The binder covered a surface of nitrate reductase from Hyphomicrobiales made up of an exposed strand, a neighbouring helix and the loops around them. Basic side chains lay along the strand and acidic ones on the helix.

Target sequence: MSGFFNPFAPKARGAGDSSTRIKHWVRKYLPLPDDVVVSVNQISCREAGCPDIETVIGIFRPGEPVQKLRLFRPITDVTEGDVEEASRSALIRRPADPQ

The binder was a nanobody, numbered here sequentially along its chain and not by an antibody scheme.

Starting sequence: EVQLQASGGGLVQAGGSLRLSCAASGSTLSLTLTAWYRQSPGKERELVAKSWKDSTSYADSVKGRFTISNDAAKNTVDLQMNSLKPEDTAVYYCNAILGVSLSDDDDDDDVWGQGTQVTVSS

Backbone model:
């Protein structure tokens, strides 16, 4: 039963450079302190109506739930405009104020 | 919280038209993946049309007859249905997958509206 699944295998081509570019765009449009981690992953979407492949941006603020920005296209197709719009929407839909 | 409400259904003769509207409350539909589904008695729910930003797609059975559109100012997603056939008779539901959400256990980024009945008589 060994070896037929590798959870670390790449999900799509070109993820490294696309990921770096998208993280740059996120920080350009969403001011985030240095201790906030941004992740970018291409994943399969299983929900009805969803495309087969989507890009998910995770914003990991210390002590808060992860904020997810979902872009319903492959990571290599994500544009700067996509990220700008999602980042601006993220400002509106922040987690509850920790205060 | 986020709720969707579909409206615009009714009884129409074959060949006629209807426009369905899905209004959101509790959130904006900006950047959401929006969709219309339908379900006839005894059948499984099927995807009719979906839209994300400028990207749209349609079930083969409705291509050329139905048009999905978003209205950001009204916060609605609409389905214009032309050249209706008796086989289009169904309860129509709108659905949204939220583009911005939280990962905690109480977040549900897949939202469904109450349905609206469309009946196409021959």
């Amino acid at each position: 039963m060994s070896g037929f699944f590798n959870p670390f295998a790449p999900k799509a081509r070109g993820a490294g450079d696309s990921s770096t570019r998208i993280k740059h765009w996120v920080r350009k449009y969403l001011p985030l302190p240095d201790d906030v981690v941004v992740s970018v992953n291409q994943i399969s979407c299983r929900e009805a109506g969803c495309p087969d492949i989507e890009t998910v941006i995770g914003i990991f603020r210390p002590g808060e739930p992860v904020q997810k920005l979902r872009l319903f296209r492959p990571i290599t197709d994500v544009t700067e405009g996509d990220v700008e719009e999602a980042s601006r929407s993220a400002l509106i839909r922040r987690p509850a104020d920790p205060q | 919280e986020v709720q969707l409400q579909a409206s615009g259904g009714g009884l129409v003769q074959a060949g006629g038209s209807l426009r369905l509207s899905c209004a959101a409350s509790g959130s904006t539909l900006s950047l959401t993946l929006t969709a219309w589904y339908r379900q006839s008695p005894g059948k499984e729910r099927e995807l009719v049309a979906k839209s994300w930003k400028d990207s749209t797609s349609y079930a083969d059975s409705v291509k050329g007859r139905f048009t999905i559109s978003n209205d950001a100012a009204k916060n609605t997603v609409d389905l214009q249905m032309n050249s209706l056939k008796p086989e289009d008779t169904a309860v129509y539901y709108c659905n949204a997958i939220l583009g911005v959400s939280l990962s905690d256990d109480d977040d549900d980024d897949d939202v469904w509206g109450q349905g609206t009945q469309v009946t196409v008589s021959s």

The binder's CDR3 paired backbone to backbone with target Val66, Lys68 and Arg70, while CDR1 and CDR2 met the helix and the region around target Phe72. All structures and outcomes were computed, and none was measured experimentally. Each step was compared with the parent sequence, the best design up to that point, and every substitution was in the binder.

## Step 1: CDR1 and CDR3

Serine 27 to arginine, leucine 31 to isoleucine, serine 101 to leucine and aspartate 109 to tyrosine were together predicted to impair binding severely. No reliable pose emerged. Asp109 had formed salt bridges with target Lys68 and Arg70, which tyrosine cannot do, but its share of the damage was unresolved.

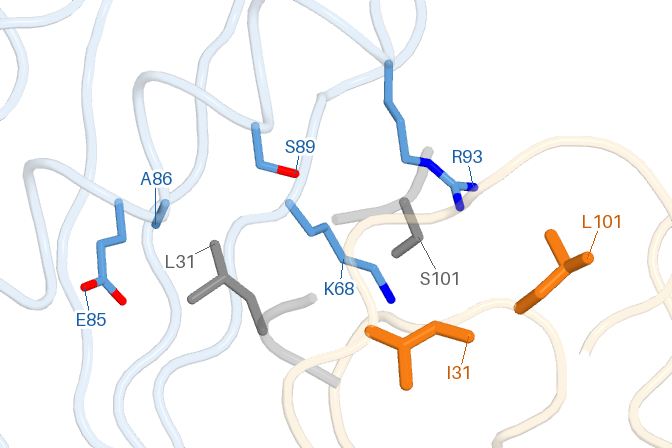
Serine 101 to leucine and leucine 31 to isoleucine, overlaid on the parent pose near target Lys68, Glu85 and Ala86, with old side chains gray, new ones orange and target residues blue. In every panel, a dashed line is a polar contact in that particular model; a bond that most other predictions lack is treated as absent in the text.

## Step 2: Position 102

Leucine 102 to tryptophan, in CDR3, was predicted to improve binding. Leucine had rested against target Gln67 and Pro95, whereas tryptophan lay against Pro65 and Gln67. Its broad ring probably covered this end of the strand better, since proline makes a good partner for aromatic faces. The variant became the parent sequence.

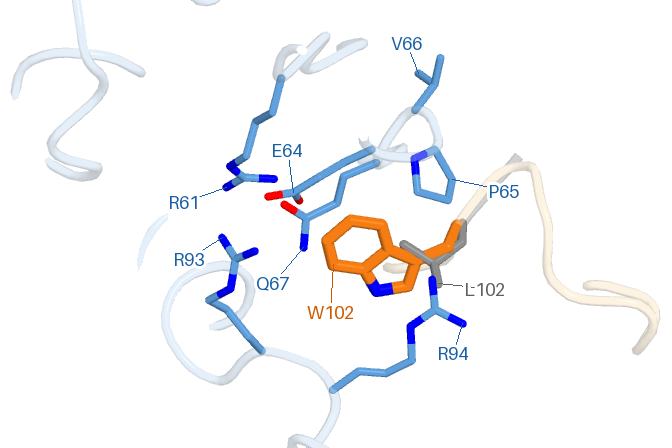
Leucine 102 to tryptophan beside target Pro65, Val66 and Gln67.

## Step 3: CDR1 and CDR3

A large destabilization of the complex was predicted for serine 30 to tyrosine, leucine 33 to aspartate and aspartate 109 to histidine. The binder could not be placed with confidence. Plausible costs were a charge where Leu33 had touched nonpolar target Cys50 and Phe72, and the removal of the acid at binder position 109.

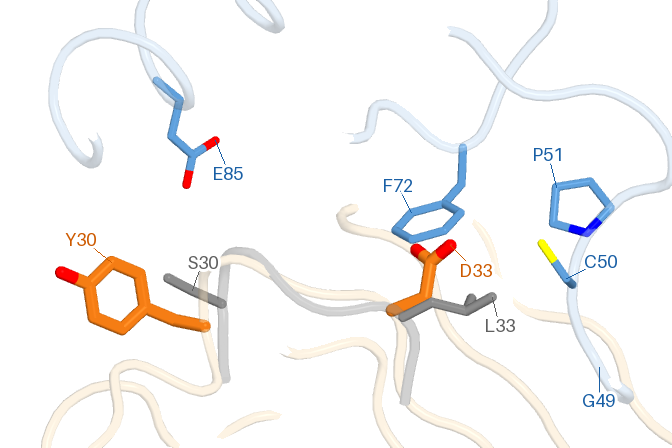
Leucine 33 to aspartate and serine 30 to tyrosine, overlaid on the parent pose near target Cys50, Phe72 and Glu85.

## Step 4: CDR1 and CDR3

Leucine 31 to valine, leucine 33 to glutamine, serine 101 to asparagine and aspartate 110 to glycine were predicted to impair binding greatly. The pose was again uncertain. Both leucines had supplied packing, against the target helix and Phe72 respectively, which a shorter or more polar side chain may have weakened.

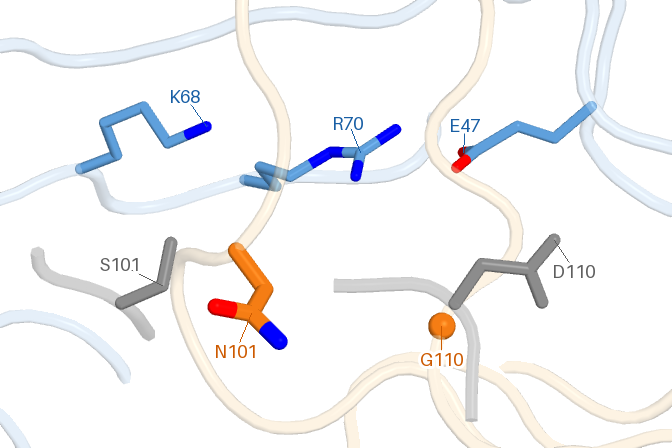
Serine 101 to asparagine and aspartate 110 to glycine, overlaid on the parent pose near target Glu47, Lys68 and Arg70.

## Step 5: All three CDRs

Combining leucine 33 to tryptophan, tryptophan 52 to valine, glycine 99 to glutamine and aspartate 109 to threonine was predicted to destabilize the complex strongly. Without a trustworthy pose, the cause stayed open. Valine could hardly have matched the reach of Trp52 across target Leu71, Phe72 and Arg73, and threonine lacked the charge of Asp109.

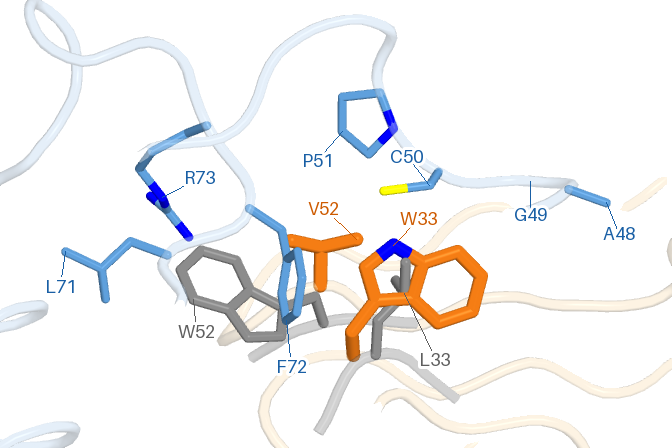
Leucine 33 to tryptophan and tryptophan 52 to valine near target Cys50, Leu71, Phe72 and Arg73.

## Step 6: CDR1 and CDR3

Leucine 31 to tryptophan, serine 101 to glutamine and serine 103 to tyrosine were predicted to impair binding. Trp31 spread over the target helix and hydrogen-bonded to the backbone of Arg70. Gln101 and Tyr103 kept the backbone pairing, but Tyr103 lost the serine's packing and side-chain hydrogen bond at target Val66. Wider contact in one place did not ensure a better interface.

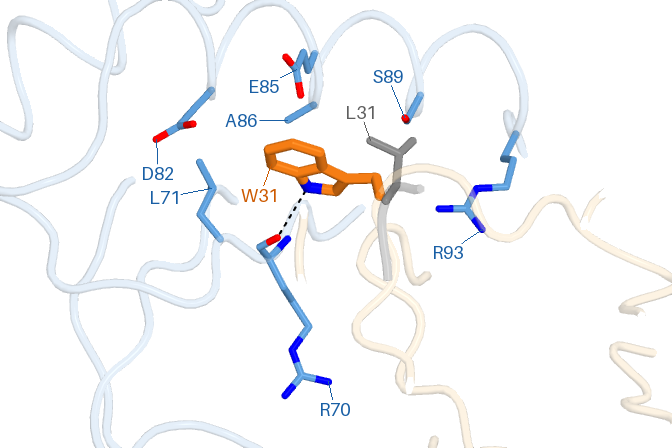
Leucine 31 to tryptophan among target Arg70, Leu71, Glu85 and Ser89.

## Step 7: CDR1 and CDR3

Binding was predicted to be much impaired by leucine 33 to proline, glycine 99 to arginine, aspartate 104 to glutamate and aspartate 110 to valine. Arg99 gained a salt bridge with target Glu85, but the pose shifted. Binder Trp52 left target Leu71 and Arg73, and Glu104 lost the aspartate's contact with Pro65. The new ion pair apparently could not offset the rearrangement.

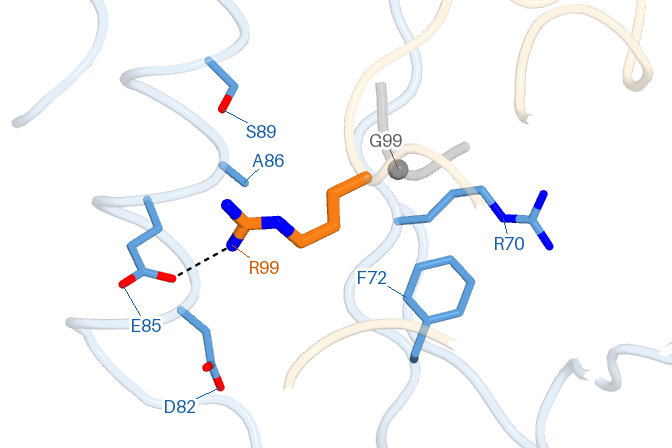
Glycine 99 to arginine near target Arg70, Phe72 and Glu85.

## Step 8: All three CDRs

Leucine 31 to phenylalanine, serine 55 to valine, isoleucine 97 to leucine and leucine 98 to valine were predicted to destabilize the complex markedly. The binder moved, Phe31 settled on target Leu71 and Ala86, and Leu97 kept Phe72 but lost Glu47. Binder Asp109, though unchanged, lost its salt bridges, so even conservative substitutions could have effects elsewhere.

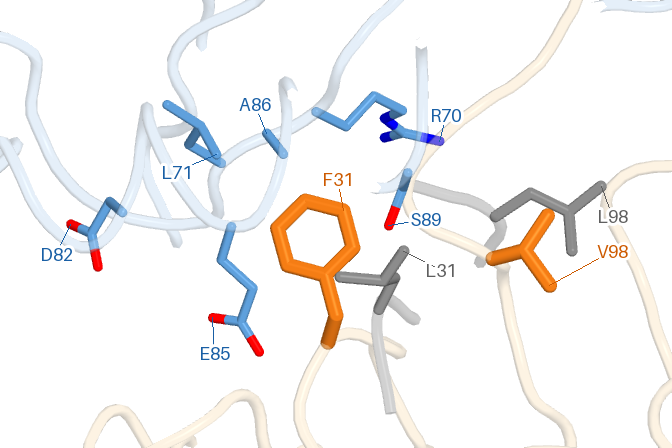
Leucine 31 to phenylalanine and leucine 98 to valine near target Arg70, Leu71 and Ala86.

## Step 9: CDR1 and CDR3

Leucine 33 to isoleucine, glycine 99 to asparagine, serine 101 to glycine and aspartate 110 to asparagine were predicted to stabilize the complex. Ile33 preserved the nonpolar packing, and Asn99 and Gly101 the strand pairing. Asn99 added a hydrogen bond to target Ser89, and Asn110 added one to Glu47, an acid better suited to an amide than to another acid. Binder Asp109 lost its bridge to target Lys68 but held Arg70. All four substitutions entered the parent sequence.

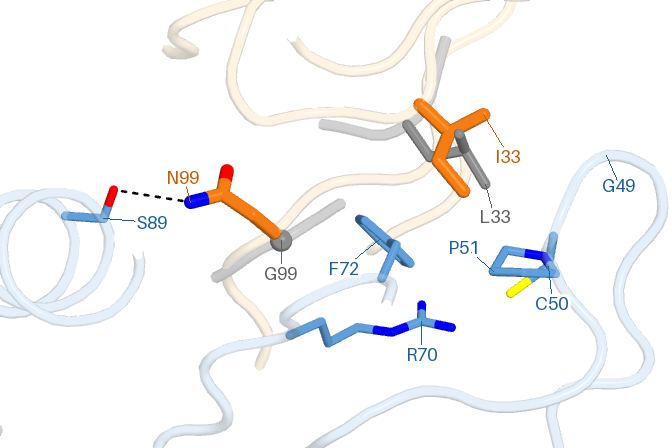
Glycine 99 to asparagine and leucine 33 to isoleucine near target Cys50, Arg70, Phe72 and Ser89.

## Step 10: CDR1 and CDR3

Impaired binding was predicted for leucine 31 to glycine, tryptophan 102 to leucine and serine 103 to glycine. Gly31 and Gly103 made backbone hydrogen bonds to target Glu85 and Lys68, respectively. However, Leu102 touched only Pro95, giving up Pro65, Gln67 and Arg94, and binder Asn99 lost target Ser89. Step 2 suggested that removing the tryptophan contributed.

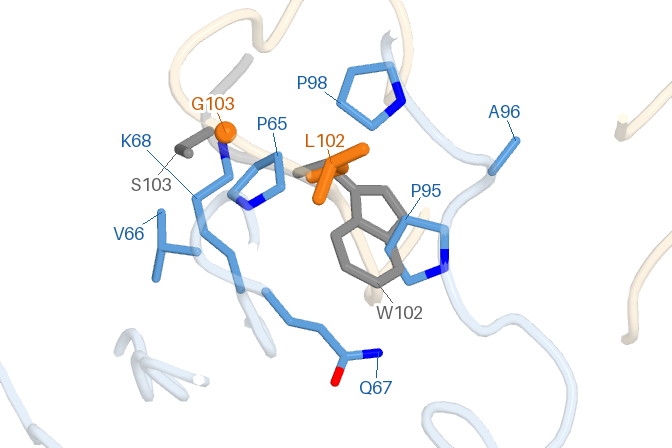
Tryptophan 102 to leucine and serine 103 to glycine near target Pro65, Val66, Gln67 and Pro95.

## Step 11: CDR2 and CDR3

Lysine 53 to arginine, tryptophan 102 to leucine, aspartate 109 to glycine and asparagine 110 to aspartate were predicted to destabilize the complex severely. No dependable pose was found. The set removed the aromatic ring and the acid facing target Arg70, returned a negative charge near Glu47, and altered the partner of Asp82 and Glu85.

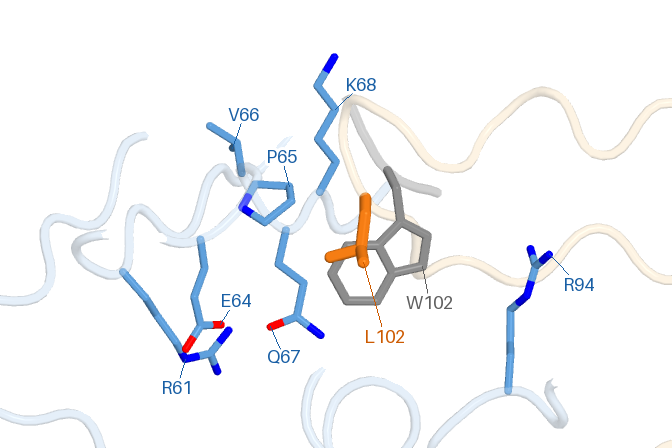
Tryptophan 102 to leucine near target Pro65, Gln67 and Arg94.

## Step 12: Position 101

On its own, glycine 101 to methionine was predicted to impair binding sharply. Glycine had paired with the backbone of target Lys68, and with methionine the binder had no convincing placement. A long side chain may have been hard to accommodate, although glutamine had kept the pairing in step 6.

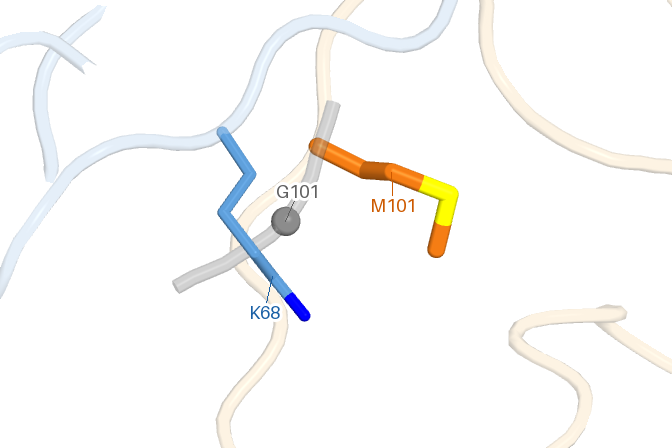
Glycine 101 to methionine, overlaid on the parent pose beside target Lys68.

## Step 13: Position 98

Leucine 98 to glutamate was predicted to destabilize the complex greatly. Leucine had only grazed target Arg70 and Phe72, and glutamate brushed Arg70 and Arg93 without forming a salt bridge. Binder Asn110 lost its bond to target Glu47. These small changes did not explain so large an effect, though the leucine may have supported the shape of CDR3.

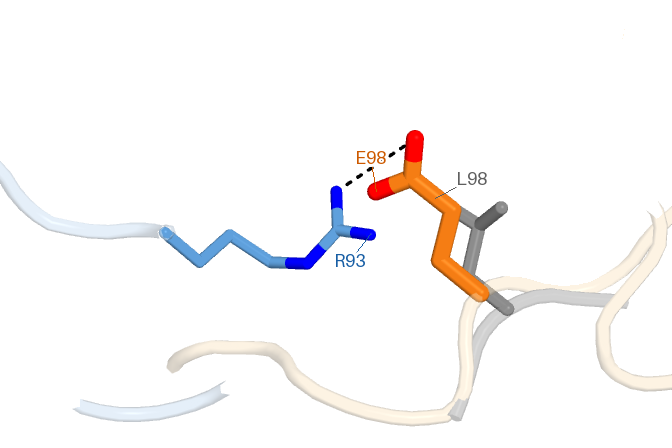
Leucine 98 to glutamate near target Arg93.

## Step 14: Position 101

Glycine 101 to aspartate was predicted to impair binding heavily. The backbone bond to target Lys68 survived, and aspartate packed against that lysine without a salt bridge. The contacts gave no clear cause, but partly burying an unpaired charge could have been costly.

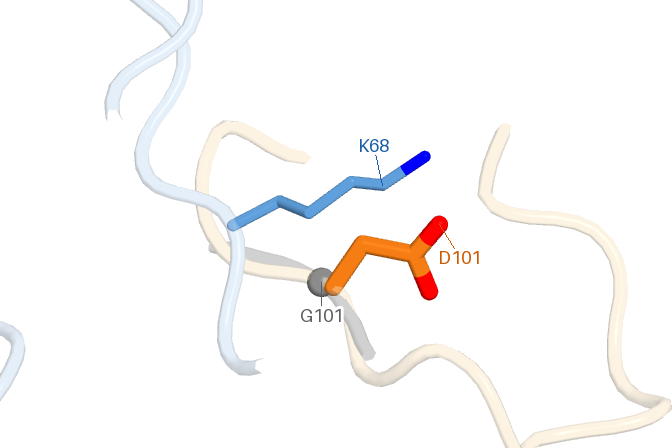
Glycine 101 to aspartate beside target Lys68.

## Step 15: Position 99

With asparagine 99 to serine, the complex was predicted to be strongly destabilized. Serine kept the backbone pairing with target Arg70 but lost the hydrogen bond to Ser89, probably because it was too short. This isolated substitution supported a role for asparagine in linking the target's strand and helix.

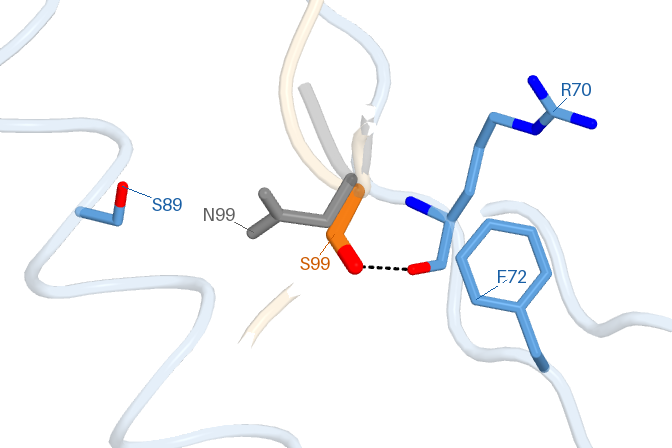
Asparagine 99 to serine near target Arg70, Phe72 and Ser89.

## Step 16: All three CDRs

Leucine 31 to glycine, tryptophan 52 to tyrosine and valine 100 to alanine were predicted to improve binding. Gly31 exchanged packing on target Glu85 for a backbone hydrogen bond, and Tyr52 hydrogen-bonded to the backbone of Phe72 while still packing on that residue. Ala100 left Leu69 and lay against Ser89 and Ala90. Binder Ser30 and Asn99 also gained packing on the helix, suggesting that smaller neighbours allowed a closer fit. No substitution could be credited alone, and all three were kept.

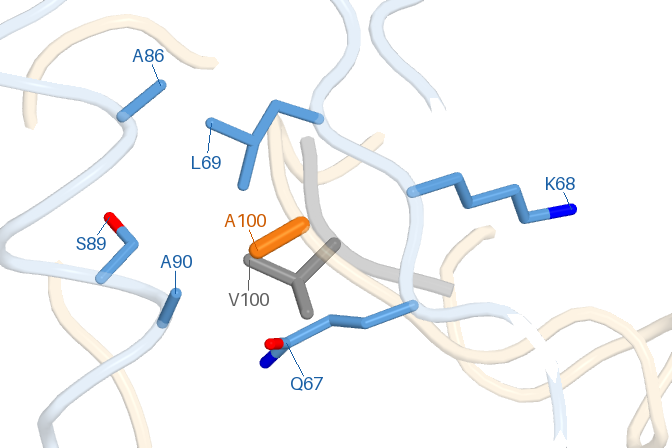
Valine 100 to alanine near target Leu69, Ser89 and Ala90.

## What the target wants

The design from step 16 was the best overall. It had a confidently modelled interface and was predicted to bind far better than the starting nanobody.

Final sequence: EVQLQASGGGLVQAGGSLRLSCAASGSTLSGTITAWYRQSPGKERELVAKSYKDSTSYADSVKGRFTISNDAAKNTVDLQMNSLKPEDTAVYYCNAILNAGWSDDDDDDNVWGQGTQVTVSS

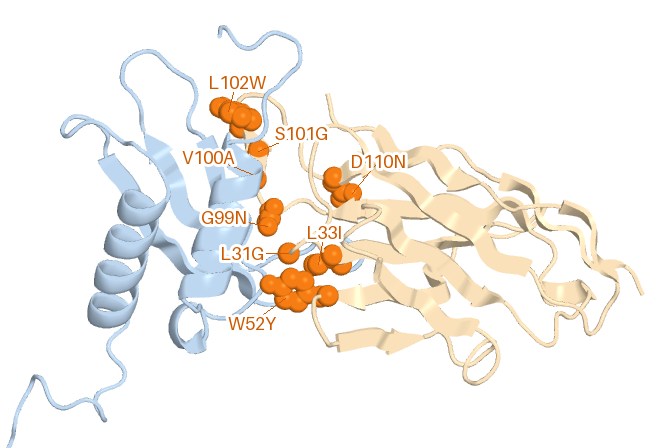
The final complex, with the target pale blue, the binder pale orange and side chains that differ from the start as orange spheres.

The predictions favored a CDR3 paired with the backbone of target Val66, Lys68 and Arg70. Along that loop, the binder did best with asparagine at 99 reaching target Ser89, small residues at 100 and 101, tryptophan at 102 over Pro65 and Gln67, and serine at 103 bonding to Val66.

Around target Phe72, they favored aliphatic side chains at binder positions 33 and 97 and an aromatic one at 52. Polar partners completed the modelled interface: binder Ser30 and the Gly31 backbone with Glu85, Lys53 with Asp82 and Glu85, Asp109 with Lys68 and Arg70, and Asn110 with Glu47. Most of these preferences rested on combined substitutions or retained contacts.

The clearest choices to avoid, each tested alone, were methionine or aspartate at binder position 101, glutamate at 98 and serine at 99. Every variant that replaced Asp109 also lost a reliable pose, though always alongside other substitutions, so the predictions favored keeping that acid.